Scientist: The target is a DUF1795 domain-containing protein from Paenibacillus.

Target sequence: MAILKDAAYPFNGCEFEIILKEKEEEGIISTVFFRFGTSFPELKADISCLQKELISAFLDMKIIDTITPKVFTTQDPGLSIYYIPESPRNGIDDVLFRLIFVLDAGEINQYIATETGPALCLLVTKKQINSFVQEYINEMK

Starting minibinder sequence: HSKMRVIAFDALDPNRDGERFLLVLYLVKDGIAISASVYRGDRVDRIIEELENSDYDLELRRYN

In silico complex, binder last:
Amino acid sequence: MAILKDAAYPFNGCEFEIILKEKEEEGIISTVFFRFGTSFPELKADISCLQKELISAFLDMKIIDTITPKVFTTQDPGLSIYYIPESPRNGIDDVLFRLIFVLDAGEINQYIATETGPALCLLVTKKQINSFVQEYINEMK
Amino acid sequence: HSKMRVIAFDALDPNRDGERFLLVLYLVKDGIAISASVYRGDRVDRIIEELENSDYDLELRRYN
Repeated sequence: MAILKDAAYPFNGCEFEIILKEKEEEGIISTVFFRFGTSFPELKADISCLQKELISAFLDMKIIDTITPKVFTTQDPGLSIYYIPESPRNGIDDVLFRLIFVLDAGEINQYIATETGPALCLLVTKKQINSFVQEYINEMK
Repeated sequence: HSKMRVIAFDALDPNRDGERFLLVLYLVKDGIAISASVYRGDRVDRIIEELENSDYDLELRRYN
């Protein structure tokens, strides 16, 4: 289990959680949660991918120090992650990024990718990204 | 006063040989994004034009 919280989590309750549900011979099934605080229902979905795909994608997030956006998409493209650099903000002494998680509703419902679906947008620090990735790696043993 | 907000990111995908994409976020109450669509290639300019002519409060960010 690994959880990534928005930098303003006390005010908006926004967070991403990923849990390993099942290991298979060549892949995994993960449950992802998009949470939007108490005023909105949470979204829960299962995604299927190669374990090494997710590990590689999250490790790349940890080491990326870029001024250009990055995109990570699972090979069965149920989950995409957009990693967008953000301007500094007063009171936050770290590099900021927008992480945008998108679930492909066509892929998840019908195995037909449409690149459209539910999304969660988080503002996060580099330190938060590094902690999330370490938590994920530790859980995947 | 307040229109529906949309933030769109116009950028290049380094994992697809620099393919251009437009990531469109639809925002609800208090700026929370709950839905997205991605458009690629030659459709990006048409979608930007449609968003600009729409009743949305569009914020377009370019990263090319």

Colleague: Every effect on binding described here comes from computation on modelled structures, not from measurement.

Scientist: What do p.Val28Asn and p.Ser37Thr do to the binder? Its loop residue Val28 rests on target Phe40, and its strand residue Ser37 hydrogen-bonds to target Thr116.

Colleague: They give a large predicted gain, and this variant becomes the working design. Binder Asn28 and Asp30 now hydrogen-bond to target Ser39, while Thr37 packs on target Thr116 without the hydrogen bond. A polar loop may suit Ser39, though either mutation could be responsible.

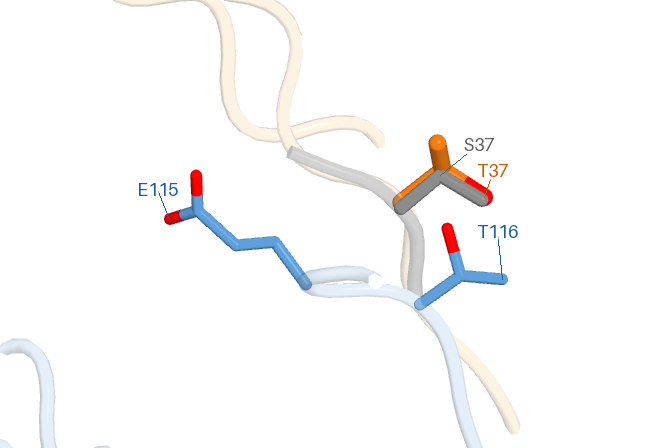
The p.Ser37Thr site by target Glu115 and Thr116, with the old side chain gray, the new one orange and target residues blue. In every panel, a dashed line is a polar contact in that particular model; the text follows the consensus of the predictions, so the two can differ.

Scientist: And p.Pro14Glu with p.Arg16Asn? These loop residues only graze target Pro69 and Glu115, respectively.

Colleague: Predicted binding is essentially unchanged, so the working design stays. Glu14 gains a hydrogen bond to target Thr68 and a salt bridge to target Lys70, while Asn16 makes no lasting contact. Such pairings may barely repay the cost of shedding water.

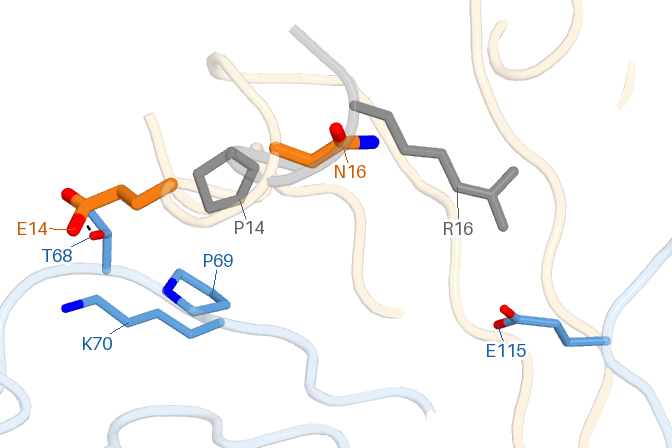
The p.Pro14Glu and p.Arg16Asn sites with target Thr68, Pro69, Lys70 and Glu115.

Scientist: What about p.Leu25Met and p.Ala36Pro? Leu25 packs on target Ile100 and Cys121. Ala36 touches target Val102 and pairs backbones with target Gly117.

Colleague: They are predicted to impair binding severely, leaving no reliable model of the complex. Proline lacks the amide hydrogen used in strand pairing, a plausible cause, although Met25 may contribute.

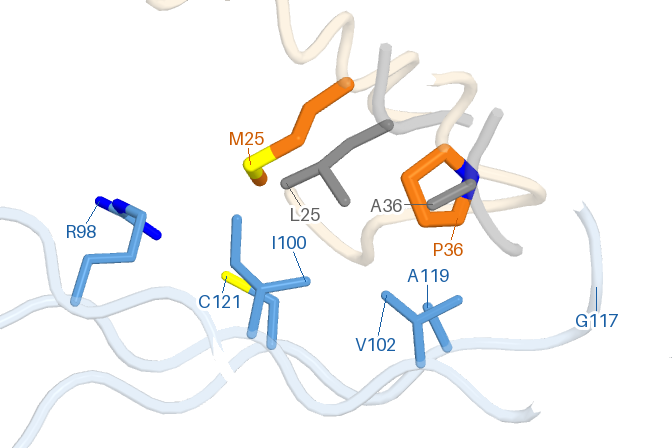
The p.Ala36Pro and p.Leu25Met sites near target Ile100, Val102, Gly117 and Cys121.

Scientist: Take p.Leu27Tyr, p.Ala33Val and p.Arg40Lys. Leu27 has no steady target contact, Ala33 brushes target Phe36 and Ala119 through Cys121, and Arg40 forms a salt bridge with target Glu115.

Colleague: The predicted loss is large. Lys40 keeps the bridge, Tyr27 stays out of contact, and Val33 packs on target Ala119 and Cys121. However, binder Phe9 loses target Arg98 and Ile100, and Leu25 loses target Cys121. Extra bulk at 33 may push the surfaces apart.

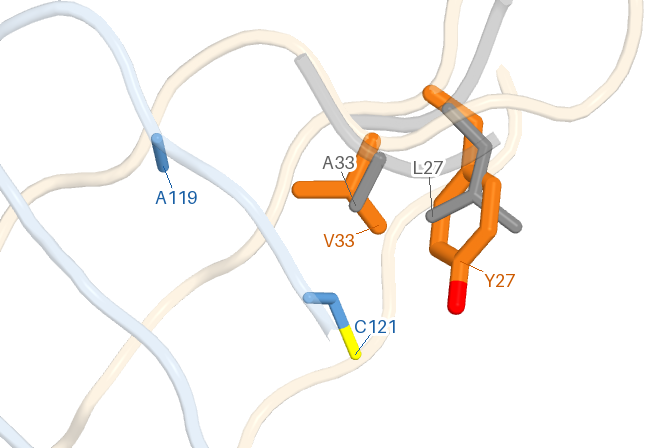
The p.Ala33Val and p.Leu27Tyr sites with target Ala119 and Cys121.

Scientist: How about p.Arg16Tyr with p.Ala33Phe? Arg16 just reaches target Glu115, and Ala33 lies lightly against the stretch around target Leu120.

Colleague: Predicted binding falls sharply, and the binder's placement becomes uncertain. I suspect there is no room for a ring at 33, but Tyr16 is not cleared.

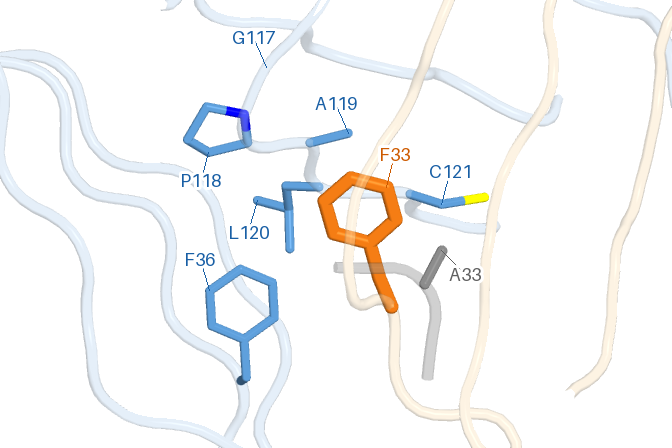
The p.Ala33Phe mutation overlaid on the earlier pose, beside target Phe36 and Gly117 through Cys121.

Scientist: Consider p.Leu12Trp, p.Leu23Phe and p.Tyr63Met. Leu12 skims target Pro69, Leu23 packs on target Tyr82 and Ile100, and Tyr63 on target Pro69 and Ile84.

Colleague: That is a large predicted loss, with no dependable pose. All three mutations preserve hydrophobic character, so this patch may also demand particular shapes.

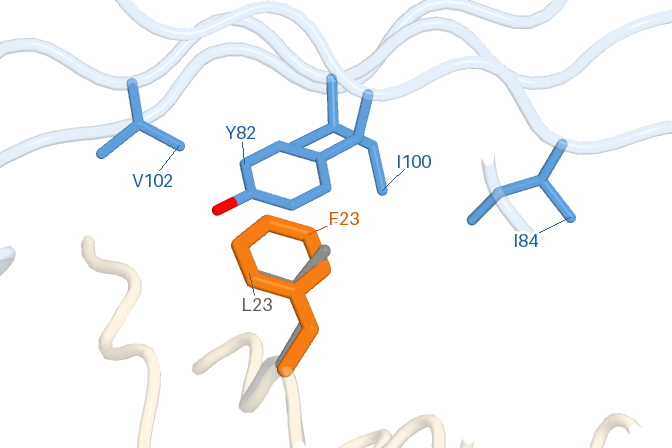
The p.Leu23Phe site among target Tyr82, Ile84, Ile100 and Val102.

Scientist: What if two strand residues trade types, through p.Phe9Leu and p.Leu25Phe? Phe9 covers target Ile84, Arg98 and Ile100, and Leu25 meets target Ile100 and Cys121.

Colleague: The swap is predicted to impair binding greatly. Leu9 retains only target Ile84, and Phe25 only target Cys121. Both lose target Ile100, suggesting that the original arrangement covers it better.

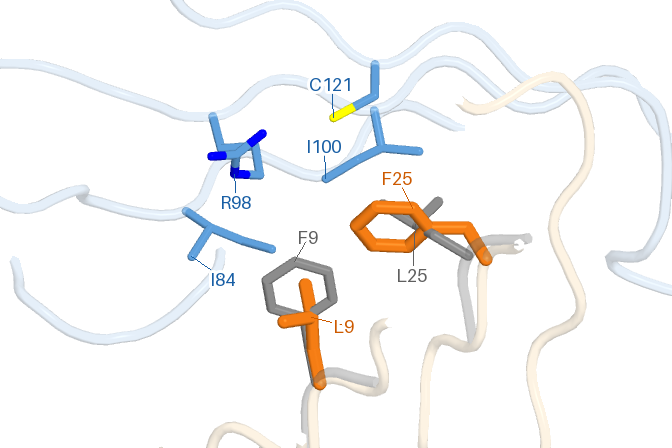
The p.Phe9Leu and p.Leu25Phe sites with target Ile84, Arg98, Ile100 and Cys121.

Scientist: Then p.Asn15Gly, p.Phe21Tyr and p.Arg61Glu? Asn15 hydrogen-bonds to the backbone of target Val71, and Phe21 packs on target Tyr82. Arg61 pairs with target Glu86 but sits near the positive target Arg98.

Colleague: These are predicted to improve binding, and all three enter the working design. Gly15 gives up its contact, Tyr21 touches target Val71 and Tyr82, and Glu61 forms a salt bridge with target Arg98. Binder Tyr63 also gains a hydrogen bond to the backbone of target Pro85. Turning repulsion into attraction plausibly helps, though its share is unknown.

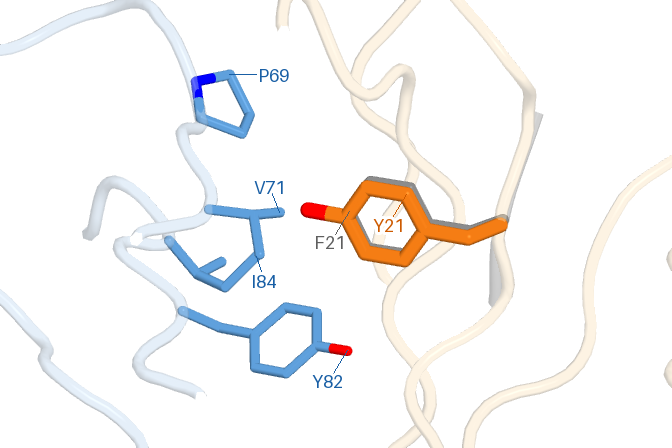
The p.Phe21Tyr site with target Pro69, Val71, Tyr82 and Ile84.

Scientist: What happens with p.Leu25Ile, p.Asp30Tyr and p.Ile34Ser? Leu25 touches target Ile100, and Asp30 hydrogen-bonds to target Ser39. Ile34 packs on target Phe36 and Phe40 and pairs backbones with target Ala119.

Colleague: A large predicted loss follows. Ile25 still reaches target Ile100, but Ser34 loses the aromatic packing and backbone bond, and neither Tyr30 nor Asn28 bonds to target Ser39. Losing these neighbouring anchors probably loosens the interface.

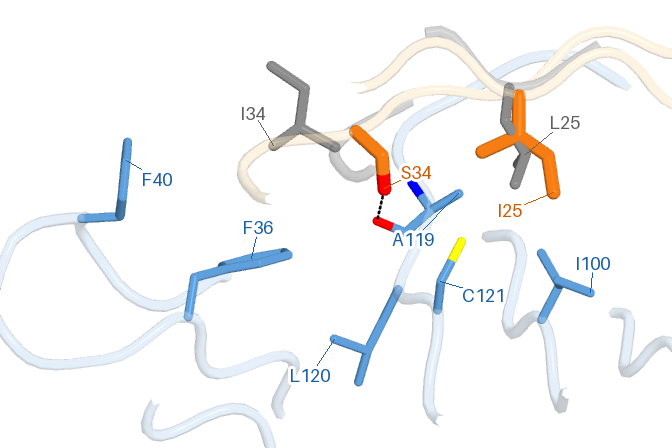
The p.Ile34Ser and p.Leu25Ile sites near target Phe36, Phe40, Ile100 and Ala119.

Scientist: And p.Asn28Leu with p.Ala36Asp? Asn28 hydrogen-bonds to target Ser39, while Ala36 sits against target Val102 and Gly117.

Colleague: Binding is predicted to suffer badly, and no convincing pose emerges. Leucine's side chain cannot hydrogen-bond, and aspartate could bury a charge against a hydrophobic residue. Either might be enough.

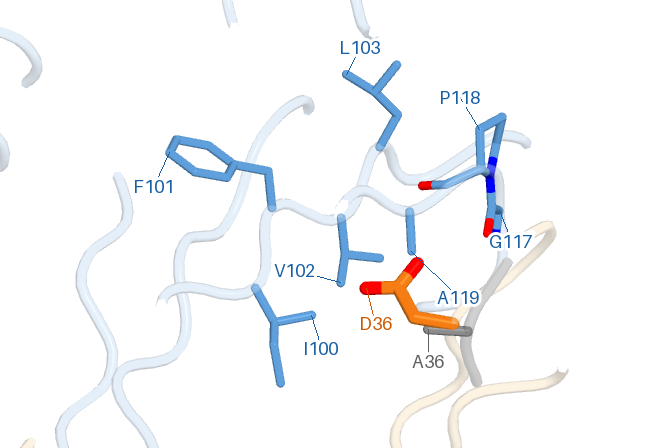
The p.Ala36Asp mutation overlaid on the earlier pose, near target Val102, Gly117 and Ala119.

Scientist: What of p.Ala11Asp and p.Arg40Tyr? Ala11 packs on target Pro69. Arg40 now hydrogen-bonds to target Tyr82 besides pairing with target Glu115.

Colleague: They bring a steep predicted loss. Asp11 leaves target Pro69, and Tyr40 merely brushes target Ala113 and Thr114. The missing salt bridge and a charge at a nonpolar contact are both plausible causes.

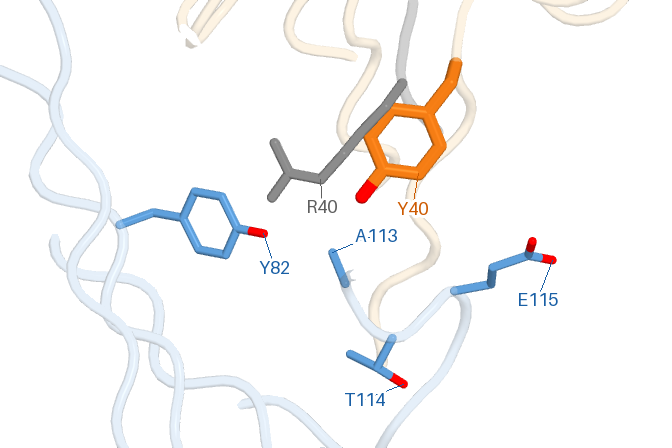
The p.Arg40Tyr site with target Tyr82, Ala113, Thr114 and Glu115.

Scientist: How do p.Leu12Ala and p.Tyr21Glu fare? Leu12 has only slight contact with target Pro69, whereas Tyr21 lies on target Val71 and Tyr82.

Colleague: The pair is predicted to impair binding heavily, with no trustworthy placement. Glutamate is probably a poor substitute for a ring on that hydrophobic surface, and trimming Leu12 could also matter.

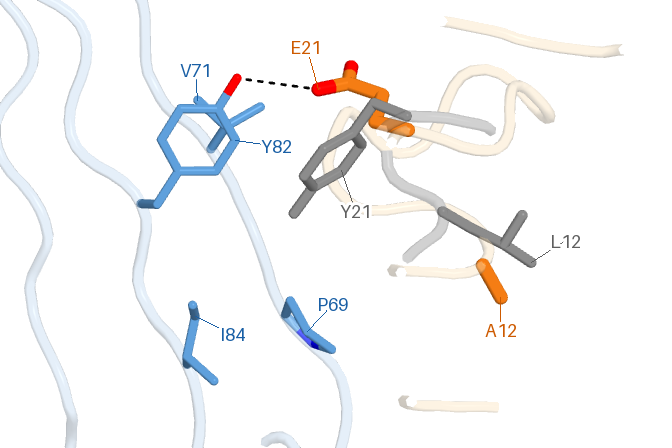
The p.Tyr21Glu and p.Leu12Ala sites with target Pro69, Val71, Tyr82 and Ile84.

Scientist: Suppose we take p.Asn28Ser and p.Ala36His. Asn28 bonds to the side chain and backbone of target Ser39, and Ala36 touches target Val102 and pairs with target Gly117.

Colleague: That gives a predicted gain, and both join the working design. Ser28 hardly touches target Ser39. His36 keeps the strand pairing, packs on target Val102, Thr116, Gly117 and Ala119, and hydrogen-bonds to the backbone of target Gly117 and Pro118. A ring that both packs and bonds is the likelier contributor, though it is not tested alone.

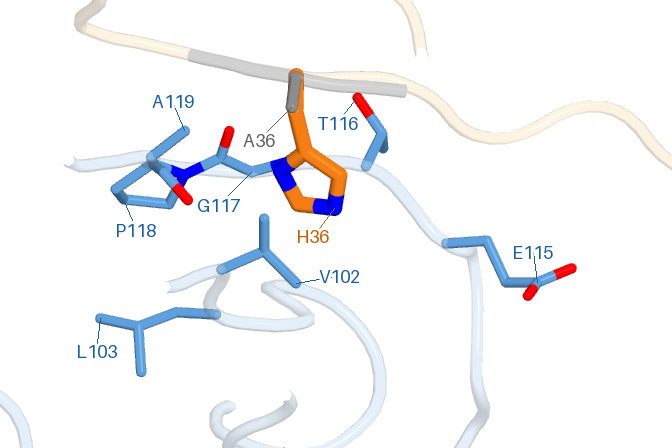
The p.Ala36His site with target Val102, Leu103 and Glu115 through Ala119.

Scientist: What about p.Ala33Leu and p.Glu61Gln? Ala33 lightly contacts target Ala119 through Cys121, and Glu61 pairs with target Arg98.

Colleague: The predicted loss is severe, and the complex cannot be modelled with confidence. Glutamine removes the charge, while leucine may crowd position 33, as valine and phenylalanine may have.

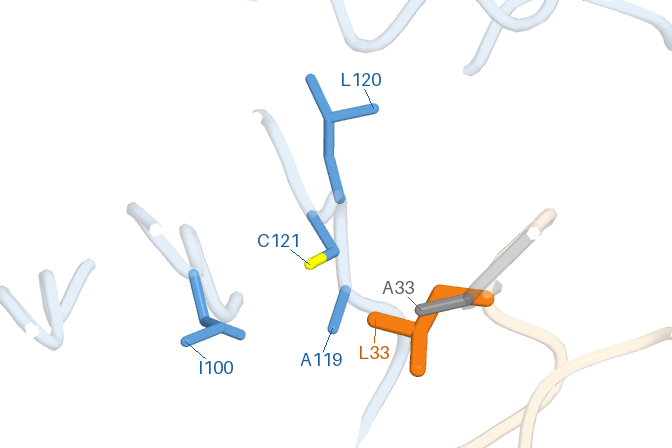
The p.Ala33Leu site with target Ile100, Ala119, Leu120 and Cys121.

Scientist: And p.Ala11Thr, p.Leu25Arg and p.Glu61Phe? The original residues contact target Pro69, Ile100 and Arg98, respectively.

Colleague: Together they are predicted to impair binding drastically, leaving the pose unresolved. Arg25 would bring a charge to a hydrophobic contact, and Phe61 cannot form the salt bridge. Thr11's part is unclear.

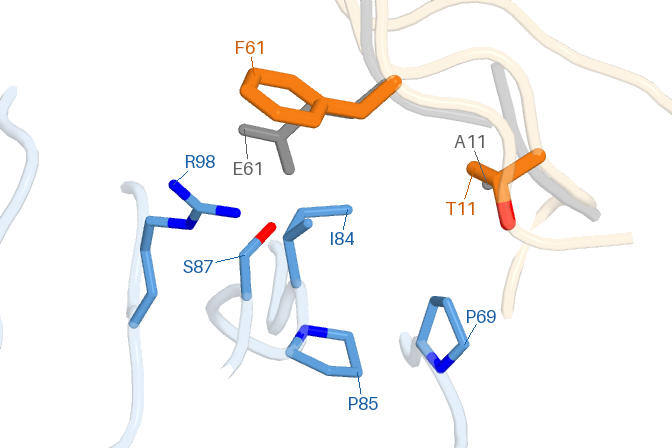
The p.Glu61Phe and p.Ala11Thr mutations overlaid on the earlier pose, near target Pro69, Ile84 and Arg98.

Scientist: How about p.Ser28Met with p.Asp30Glu? Ser28 grazes target Ser39, and Asp30 hydrogen-bonds to it.

Colleague: Predicted binding drops a long way, and the binder shifts. Met28 packs on target Phe40, but Glu30 has no stable contact, and binder Ile32 loses target Cys14 and Ser39. Aspartate's shorter reach may matter here, beyond its charge.

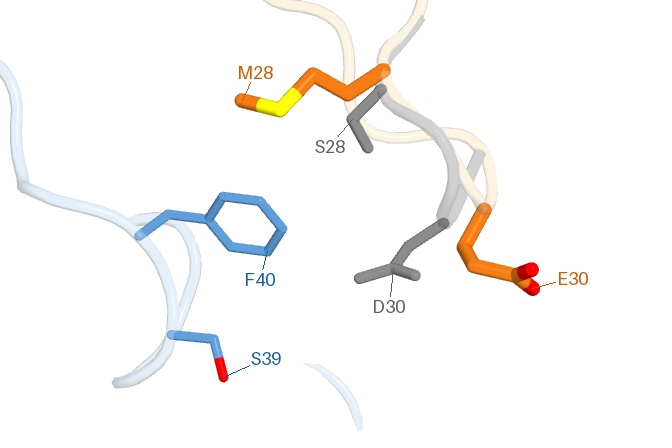
The p.Ser28Met and p.Asp30Glu sites with target Ser39 and Phe40.

Scientist: Take p.Leu12Ile, p.Leu25Ala and p.Ile34Leu. Leu12 brushes target Pro69, Leu25 packs on target Ile100, and Ile34 on target Phe36 and Phe40.

Colleague: They produce a large predicted loss and no credible pose. Alanine could leave a gap over target Ile100, and leucine may fit a strand less well than the beta-branched Ile34. The effects cannot be separated.

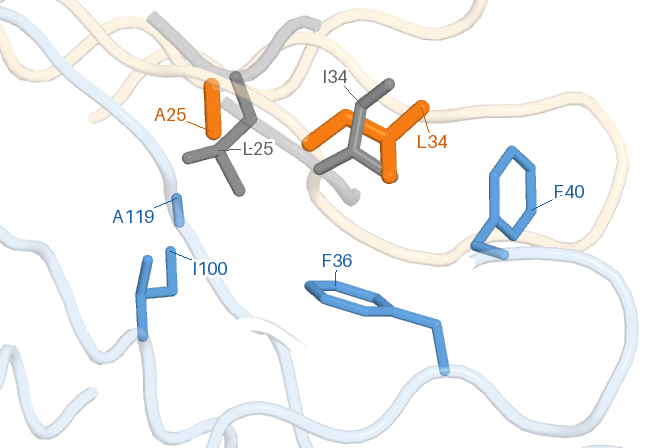
The p.Ile34Leu and p.Leu25Ala sites with target Phe36, Phe40, Ile100 and Ala119.

Scientist: And p.Ser28Leu with p.His36Asn? Ser28 scarcely meets target Ser39, while His36 packs on target Val102 and bonds along the strand around target Gly117.

Colleague: This is predicted to impair binding strongly, with no settled pose. Asparagine lacks the ring's packing surface. However, Leu28 also accompanies the loss seen with Asp36, so it could be at fault in both.

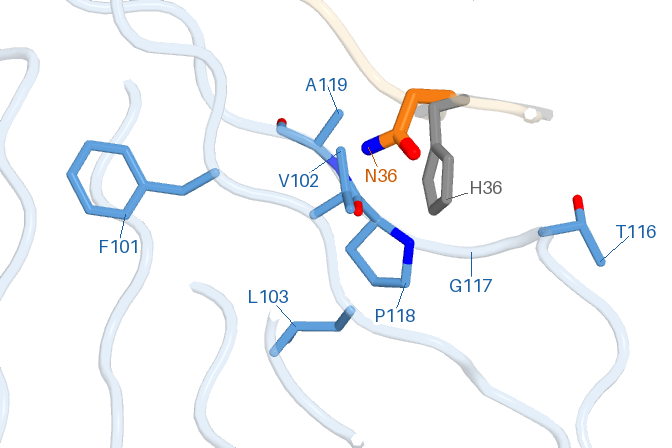
The p.His36Asn mutation overlaid on the earlier pose, near target Val102 and Thr116 through Ala119.

Scientist: Which design comes out best overall?

Colleague: The one carrying p.Asn15Gly, p.Phe21Tyr, p.Val28Ser, p.Ala36His, p.Ser37Thr and p.Arg61Glu. It shows a large predicted gain over the start and a confidently modelled interface.

Its sequence is: HSKMRVIAFDALDPGRDGERYLLVLYLSKDGIAISHTVYRGDRVDRIIEELENSDYDLELERYN

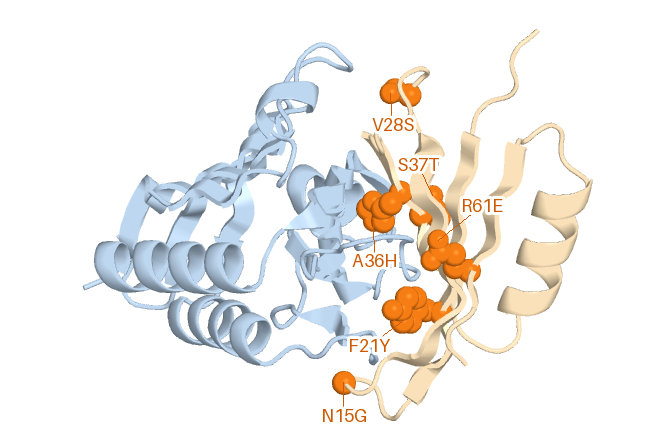
The whole final complex, with the target pale blue, the binder pale orange and side chains that differ from the start as orange spheres.

Scientist: So what does this target want from a binder?

Colleague: The predictions favor a strand that pairs through binder Ile34, His36 and Val38 with target Ala119, Gly117 and Glu115. Position 34 suits a branched hydrophobic side chain, 36 a ring that can hydrogen-bond, and 37 a threonine against target Thr116. Alongside, binder Phe9, Ala11, Tyr21, Leu23, Leu25 and Tyr63 cover the largely hydrophobic surface of target Pro69, Val71, Tyr82, Ile84 and Ile100.

Among the polar contacts, they favor a positive residue at binder 40 for target Glu115, a negative one at 61 for target Arg98, and Asp30 for target Ser39, with a small polar neighbour at 28.

They disfavor anything larger than alanine at 33, proline in the pairing strand, charges on the hydrophobic contacts, leucine or methionine at 28, and replacing Leu25. Because every variant combines mutations, these preferences for individual positions remain inferences.